# Reshaping a Minibinder Against a Gammaproteobacterial Thioredoxin Domain-Containing Protein

The surface covered by this binder was a largely nonpolar patch of loops, bordered by a helix and a strand and fringed with charged side chains. It belongs to a thioredoxin domain-containing protein from Gammaproteobacteria. Every structure and binding effect described here came from computation, and none was measured.

Target sequence: MKSSILIAFYLIFASTASWSAGLGIRTYSDPKSASDFSLPDLTGRIHEKSDYRDRAYIISFWATWCVPCIKELPDLQRAAEILDEENITVLTVNSGETREVIDQFLVQRSVTLPVLLDQDSNMLRQWRVLALPTSYIVNAKGQIVARVVGGIDWDELSILAHVRALAAANQNDDSHRESN

Starting minibinder, 66 residues: RYREFFLNRPELSEAEAKRLARRYARLLDDDDDDDDDDDVEVVHKDPDRGGHWFVRLRDGAELDDD

Here is the predicted structure of the unmutated complex.
Amino acid sequence: MKSSILIAFYLIFASTASWSAGLGIRTYSDPKSASDFSLPDLTGRIHEKSDYRDRAYIISFWATWCVPCIKELPDLQRAAEILDEENITVLTVNSGETREVIDQFLVQRSVTLPVLLDQDSNMLRQWRVLALPTSYIVNAKGQIVARVVGGIDWDELSILAHVRALAAANQNDDSHRESN
Amino acid sequence: RYREFFLNRPELSEAEAKRLARRYARLLDDDDDDDDDDDVEVVHKDPDRGGHWFVRLRDGAELDDD
Repeated sequence: MKSSILIAFYLIFASTASWSAGLGIRTYSDPKSASDFSLPDLTGRIHEKSDYRDRAYIISFWATWCVPCIKELPDLQRAAEILDEENITVLTVNSGETREVIDQFLVQRSVTLPVLLDQDSNMLRQWRVLALPTSYIVNAKGQIVARVVGGIDWDELSILAHVRALAAANQNDDSHRESN
Repeated sequence: RYREFFLNRPELSEAEAKRLARRYARLLDDDDDDDDDDDVEVVHKDPDRGGHWFVRLRDGAELDDD
């Protein structure tokens, strides 16, 4: 007699809706496509939205005068190293400052994250960034799935787990229609 | 524990800055208990030089009376 396989799918869907808010991460129930961008980094390499077509990313807006932005940078760098192994990229956008200001700020700092230059603040306005730091989590389909206002501990295990879940989220336009 | 950020709206009055900061506080907190006792401080850093509104949200520590 063959014993039955008892597969108890204990689907603990942790109630994630409130959990995201408790972590300082605001999720979008109806995510929209991220606005386009085309900005140089500190090396002069141009970064465009199309460069990230098939990968999730975090994009974090900051400025050298923003103390809470600066305080979170080490955590964000550690998170970026972990998430890169999972094909999740972390980018930063400096809001409204010149290369000279940013270079002077970085002389004594070990910042390894890409720094995109939004010197005229056009991207900041298009992305409707009203506070610094503000970060967005964008899924591999190019949709903004979450926003973070203010600094958080990006390399904390619960934060990283949530970022992974959001990056993988299937935010279909047609939730009732599955292809046959 | 404190959540800190700058509003990218240097033109706001203190009353407007506090209202905007409270809106962000509601977005950052859990929604399971709406006591609205968030301790929100706003400070206009360097207003004479076009400075920005600093926001500090104080979590769970509003009862200290001496």

At the start, the binder's first strand ran across the target's Trp65, Pro68, Ala131 and Val149, while its first helix lay against Leu130, Ala131 and Val149. In each round, a script made one or more substitutions in the current lead, the best design up to that point, and the variant was compared with that lead.

## Round 1: Phenylalanine 6 to methionine

Phe6, on the binder's first strand, rested against the target's Trp65, Cys66 and Pro68 and hydrogen-bonded to Leu132, backbone to backbone. Changing it to methionine brought a predicted gain, and the variant became the current lead.

Met6 kept those contacts and also reached Val67, while the binder's Phe54 settled against Pro68. A flexible, unbranched side chain may follow this uneven surface better than a rigid ring.

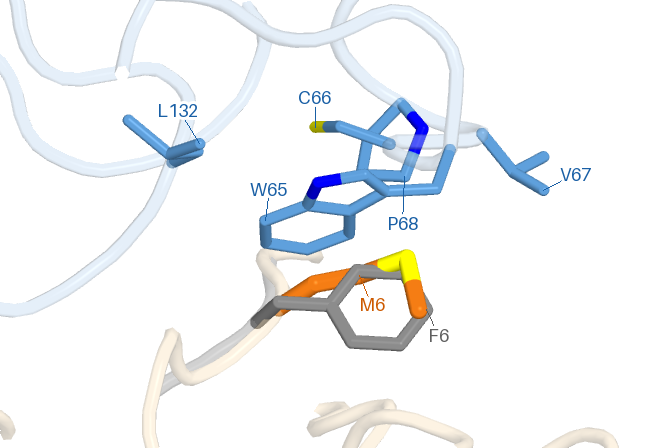
Phenylalanine 6 to methionine beside Trp65, Cys66, Val67, Pro68 and Leu132, with the old side chain gray, the new one orange and target residues blue. Throughout, dashed lines are the polar contacts of just the one model drawn; the text counts only contacts that most of the models share.

## Round 2: Leucine 27 to glutamate and leucine 28 to isoleucine

Both positions lay in the binder's first helix, where Leu27 grazed the target's Arg26 and Arg147 and Leu28 leaned on Val149. Computed binding went up, and both substitutions were carried forward.

Glu27 lay against Arg26 and formed a salt bridge with Arg147, whereas Ile28 only brushed the target. The binder's Arg3 also gained a hydrogen bond to the backbone of the target's Leu23. An acid beside arginines was a plausible source of the gain, although this round could not separate the two changes.

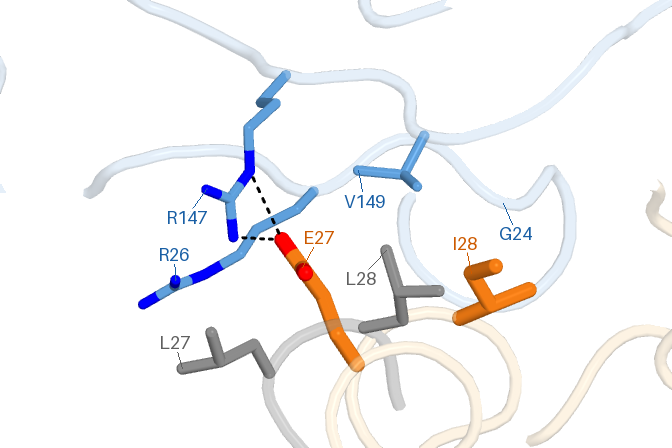
Leucine 27 to glutamate and leucine 28 to isoleucine, with the target's Gly24, Arg26, Arg147 and Val149.

## Round 3: Arginine 3 to lysine, phenylalanine 5 to alanine and tyrosine 24 to tryptophan

On the first strand, Arg3 hydrogen-bonded to the backbone of the target's Leu23, Gly24, Val149 and Gly151, and Phe5 covered Ala131, Val149 and Gly150. Tyr24, in the first helix, also touched Ala131 and Val149. The variant was inferior by the score and was dropped.

Of the arginine's hydrogen bonds, Lys3 kept only the one to Val149, and Ala5 made just glancing contacts. Trp24 lay against Val149 and Gly150 and bonded to the Val149 backbone. Lost hydrogen bonds and lost nonpolar cover could each have contributed.

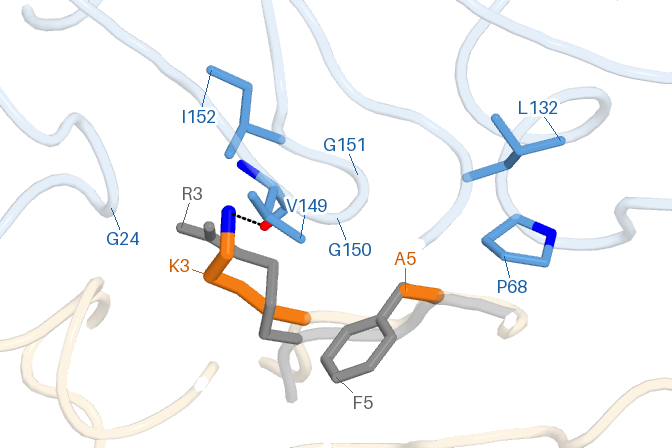
Arginine 3 to lysine and phenylalanine 5 to alanine, near target residues including Gly24, Pro68, Val149 and Gly150.

## Round 4: Glutamate 27 to arginine and leucine 63 to phenylalanine

The binder's Glu27 touched the target's Arg26 and paired with Arg147, while Leu63, in a loop, had no lasting contact with the target. Together the substitutions were predicted to be harmless but brought no benefit, so the lead stayed.

Arg27 put a positive charge near Arg147, the binder's Arg3 lost its bond to Leu23, and Phe63 stayed clear of the target. These contacts did not explain why the score held.

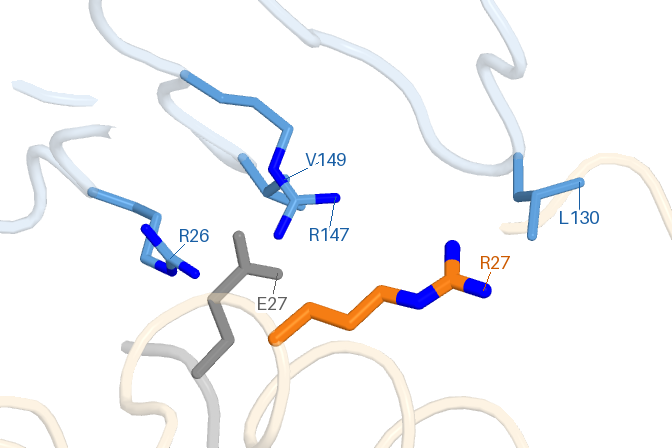
Glutamate 27 to arginine, with the target's Arg26, Leu130, Arg147 and Val149.

## Round 5: Glutamate 27 to arginine

This time the binder's Glu27, with its salt bridge to the target's Arg147, was replaced alone. The result was a predicted loss, and the glutamate was retained.

Arg27 only skimmed Arg26, Leu130 and Arg147, and Arg3 again lost its bond to Leu23. Giving up a favorable charge pair was the likely cost. Phe63 may have offset it in the previous round, though no contact showed how.

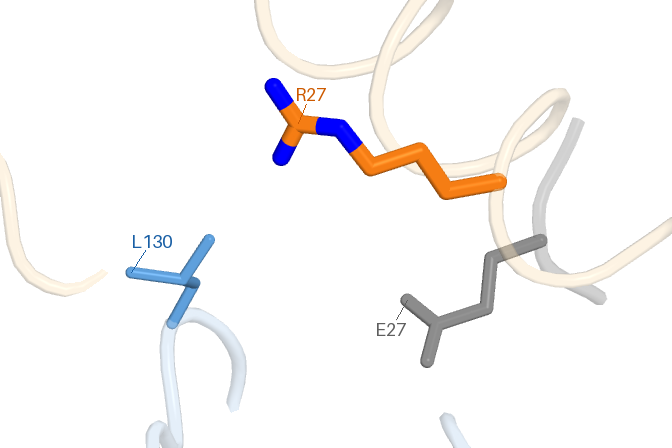
Glutamate 27 to arginine near the target's Leu130, with the old binder laid onto the new pose.

## Round 6: Arginine 3 to phenylalanine

Besides bonding to the target's backbone, the binder's Arg3 lay along Gly24, Gly150 and Ile152. With phenylalanine in its place, computed binding went down, and the lead was unchanged.

Phe3 had no persistent contact with the target. Arginine's guanidinium group can donate hydrogen bonds to several backbone carbonyls at once, which a phenyl ring cannot, and this probably accounted for the difference.

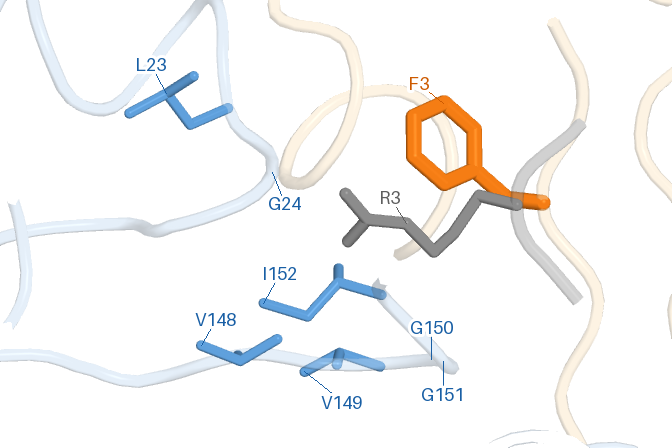
Arginine 3 to phenylalanine, with the target's Leu23, Gly24 and Val148 through Ile152.

## Round 7: Arginine 49 to lysine and histidine 52 to phenylalanine

These binder loop residues both met the target's Trp65, Arg49 lightly and His52 more fully. The pair of substitutions was predicted to be harmful and was discarded.

Lys49 lost touch with the target, while Phe52 still lay against Trp65. Such small contact changes left the cause unclear, and neither substitution could be singled out.

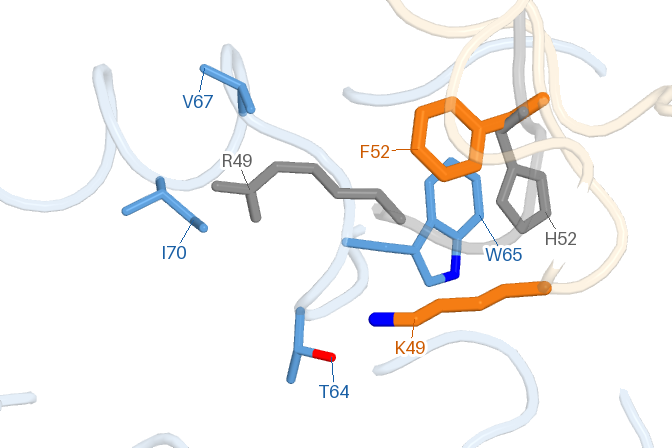
Histidine 52 to phenylalanine and arginine 49 to lysine, near the target's Thr64, Trp65, Val67 and Ile70.

## Round 8: Glutamate 4 to lysine, phenylalanine 5 to aspartate and leucine 7 to valine

All three sat on the binder's first strand. Glu4 touched the target's Pro68, formed a salt bridge with Lys71 and shared a backbone hydrogen bond with Gly151. Phe5 covered Ala131, Val149 and Gly150, and Leu7 brushed Leu130 and Ala131. A large predicted loss followed, and the variant was rejected.

The binder could no longer be placed reliably, so no new contacts could be read. In the old arrangement, Lys4 would have faced a like charge and Asp5 would have put a charge on nonpolar surface, either of which could be costly.

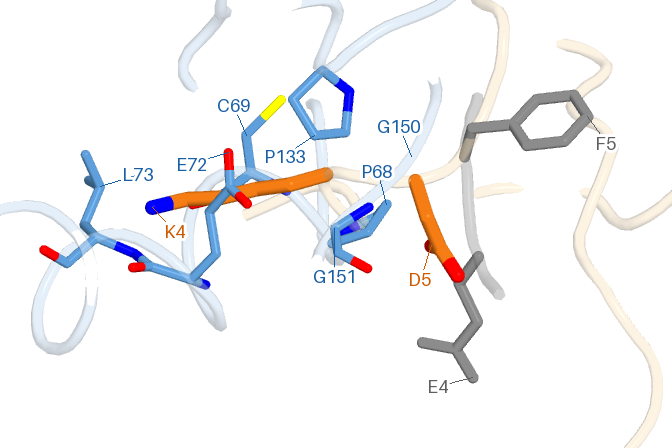
Phenylalanine 5 to aspartate and glutamate 4 to lysine, with the variant laid onto the earlier design's pose near target residues including Pro68, Pro133, Gly150 and Gly151.

## Round 9: Glutamate 4 to isoleucine, arginine 49 to lysine and leucine 63 to asparagine

The binder's Glu4 paired with the target's Lys71, Arg49 grazed Trp65, and Leu63 lay away from the interface. By the score this combination was inferior, so the lead stood.

Ile4 preserved the Pro68 contact and the backbone bond to Gly151 but could not form the salt bridge. Neither Lys49 nor Asn63 engaged the target, and Arg3 lost its bond to Leu23. The missing charge pair was a reasonable suspect, though Lys49 had also appeared in the loss of round 7.

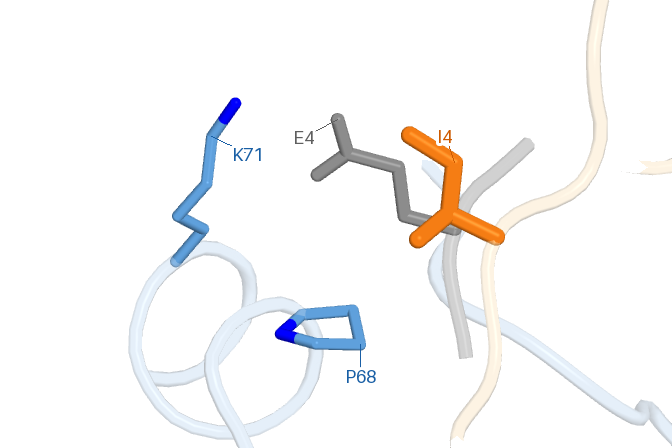
Glutamate 4 to isoleucine, with the target's Pro68 and Lys71.

## Round 10: Leucine 20 to isoleucine

Leu20, in the binder's first helix, made no regular contact with the target. Isoleucine there was predicted to be helpful and entered the lead.

Ile20 did not engage the target either, so the interface offered no explanation. An effect on the binder's own packing was possible.

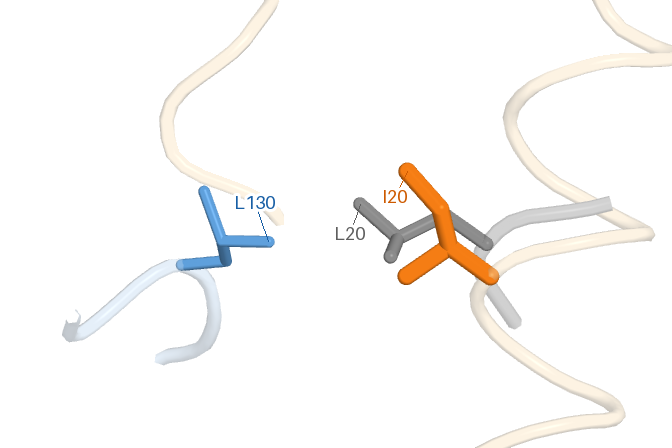
Leucine 20 to isoleucine, with the target's Leu130.

## Round 11: Asparagine 8 to leucine

Asn8, in the loop after the binder's first strand, touched the target's Trp65 and bonded to Leu130, backbone to backbone. Computed binding stayed about level with leucine, which was not adopted here.

Leu8 kept both interactions and added Leu124, Val129, Leu130 and Leu132 as nonpolar neighbors, but the binder's Leu7 lost its contact with Ala131. The gain and loss may have cancelled; broader contact did not guarantee a better prediction.

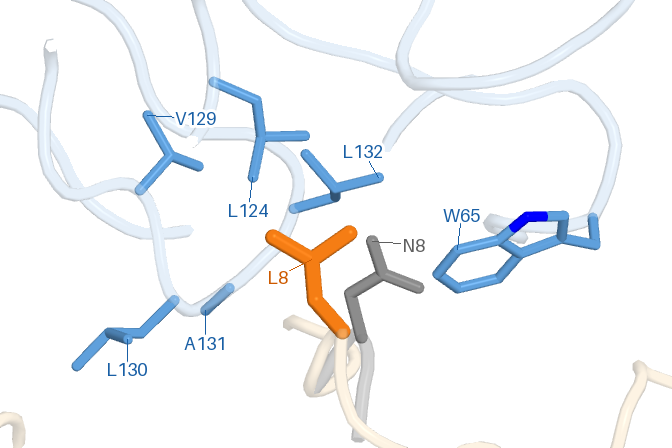
Asparagine 8 to leucine, with the target's Trp65, Leu124 and Val129 through Leu132.

## Round 12: Methionine 6 to leucine

The binder's Met6 lay against the target's Trp65, Cys66 and Pro68, with its backbone bonded to Leu132. Leucine produced a predicted loss, so methionine remained.

Leu6 touched the same residues, but the binder's Arg49 lost contacts it had by then made with Trp65 and Val67. Since both phenylalanine and leucine trailed methionine, this site seemed to prefer a slender, adaptable side chain.

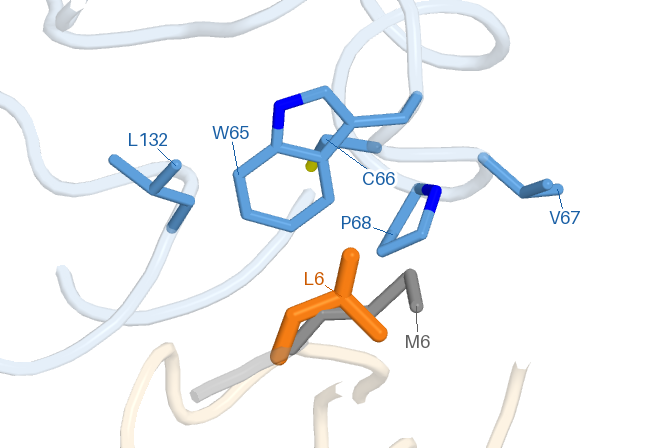
Methionine 6 to leucine, with the target's Trp65 through Pro68 and Leu132.

## Round 13: Leucine 7 to lysine and tyrosine 24 to asparagine

Leu7 on the binder's strand and Tyr24 on its helix both touched the target's Ala131, and Tyr24 also met Val149. Computed binding fell sharply, and neither substitution was kept.

No dependable binding arrangement emerged. Putting charged and polar groups in place of these larger or greasier side chains may have disrupted the interface, the binder's fold, or both.

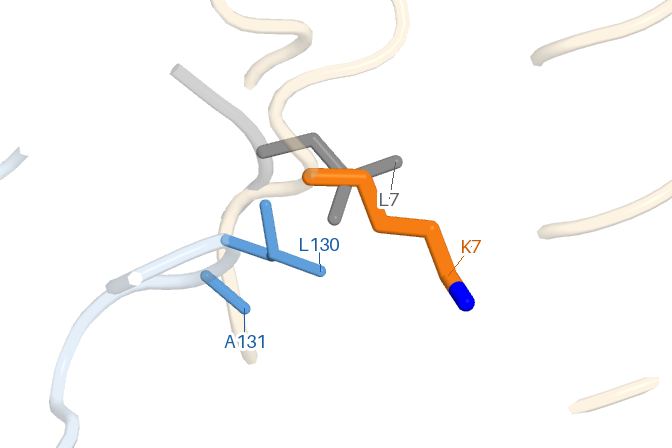
Leucine 7 to lysine, with the target's Leu130 and Ala131.

## Round 14: Phenylalanine 5 to tyrosine, asparagine 8 to leucine and aspartate 29 to asparagine

The binder's Phe5 covered the target's Ala131, Val149 and Gly150, and Asn8 met Trp65 and Leu130. Asp29, in the first helix, grazed Trp19. The variant was superior by the score, and all three substitutions were carried forward.

Tyr5 kept the ring's contacts, Leu8 again nestled among the target's nonpolar residues, and Asn29 stood clear. The binder's Arg1 gained a salt bridge with the target's Glu156. Because Leu8 alone had been neutral, the gain presumably needed at least one of the other changes.

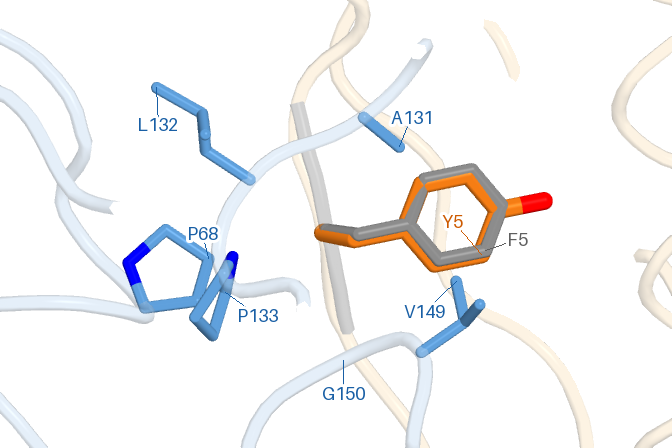
Phenylalanine 5 to tyrosine, with the target's Pro68, Ala131, Leu132, Pro133, Val149 and Gly150.

## Round 15: Glutamate 27 to leucine

The binder's Glu27 now formed salt bridges with the target's Arg26 and Arg147. Restoring the original leucine was predicted to be harmful, and the glutamate stayed.

Leu27 still touched Arg26 but could not pair with either charge, and new contacts between the binder's Arg3 and Gly151 evidently did not compensate. Together with round 5, this pointed to negative charge as the useful feature here.

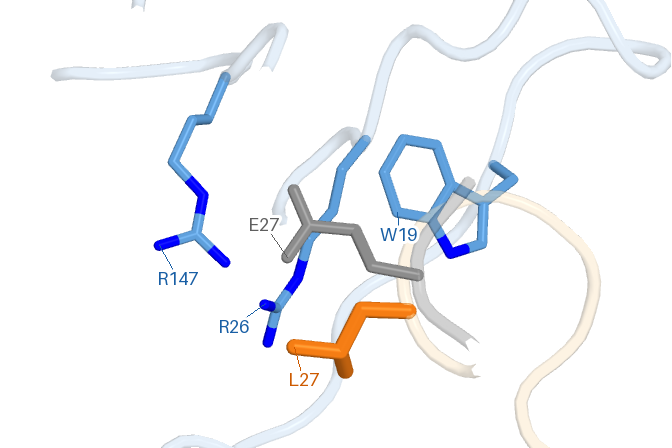
Glutamate 27 to leucine near the target's Trp19, Arg26 and Arg147, with the old binder laid onto the new pose.

## Round 16: Glutamate 62 to alanine

Glu62 sat in a binder loop with no sustained target contact. Alanine gave a predicted gain and was accepted.

Ala62 was likewise out of contact, and the binder's Arg49 lost its touch on the target's Val67. Neither observation accounted for the improvement.

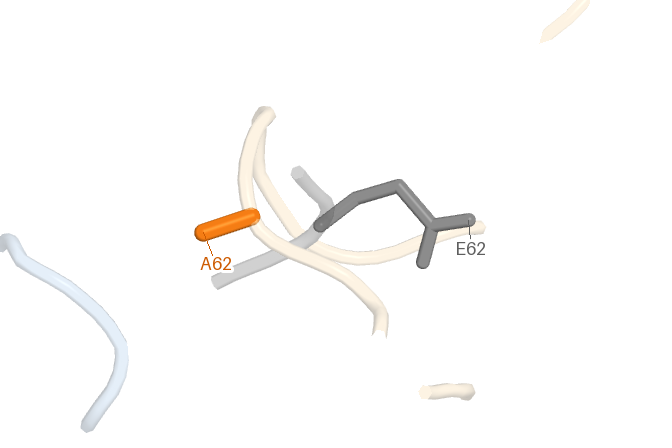
Glutamate 62 to alanine, with no target residue close enough to be drawn.

## The resulting design

The lead after round 16 was the best overall, far superior to the start by the score and with a confidently predicted interface. It carried Tyr5, Met6, Leu8, Ile20, Glu27, Ile28, Asn29 and Ala62.

Final sequence: RYREYMLLRPELSEAEAKRIARRYAREINDDDDDDDDDDVEVVHKDPDRGGHWFVRLRDGAALDDD

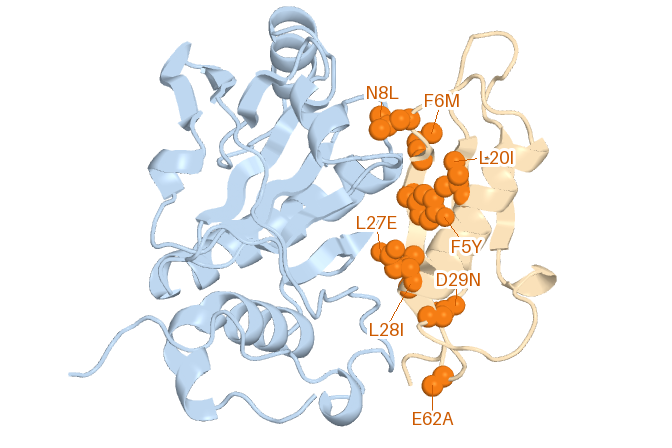
The whole final complex, with the target pale blue, the binder pale orange and side chains that differ from the start as orange spheres.

## What this target wants from a binder

The predictions favored a binder strand and adjoining loop whose backbone, at positions 4, 6 and 8, bonded to the target's Gly151, Leu132 and Leu130. Single substitutions gave the clearest side-chain preferences: arginine at 3 for the target's exposed backbone, methionine at 6 against Trp65, Cys66 and Pro68, and glutamate at 27 beside Arg26 and Arg147. Isoleucine at 20 and alanine at 62 were also favored, for reasons not visible at the interface.

Less certain evidence, from combined substitutions, supported glutamate at 4 facing Lys71, an aromatic ring at 5 over Ala131, Val149 and Gly150, and keeping Leu7, Tyr24, Arg49 and His52. Position 8 accepted either asparagine or leucine.

The predictions argued against phenylalanine at 3, a ring or branched leucine at 6, and arginine or leucine at 27. Above all, they disfavored combinations that put charged or polar side chains on the nonpolar center formed by positions 5, 7 and 24, which accompanied the largest predicted losses.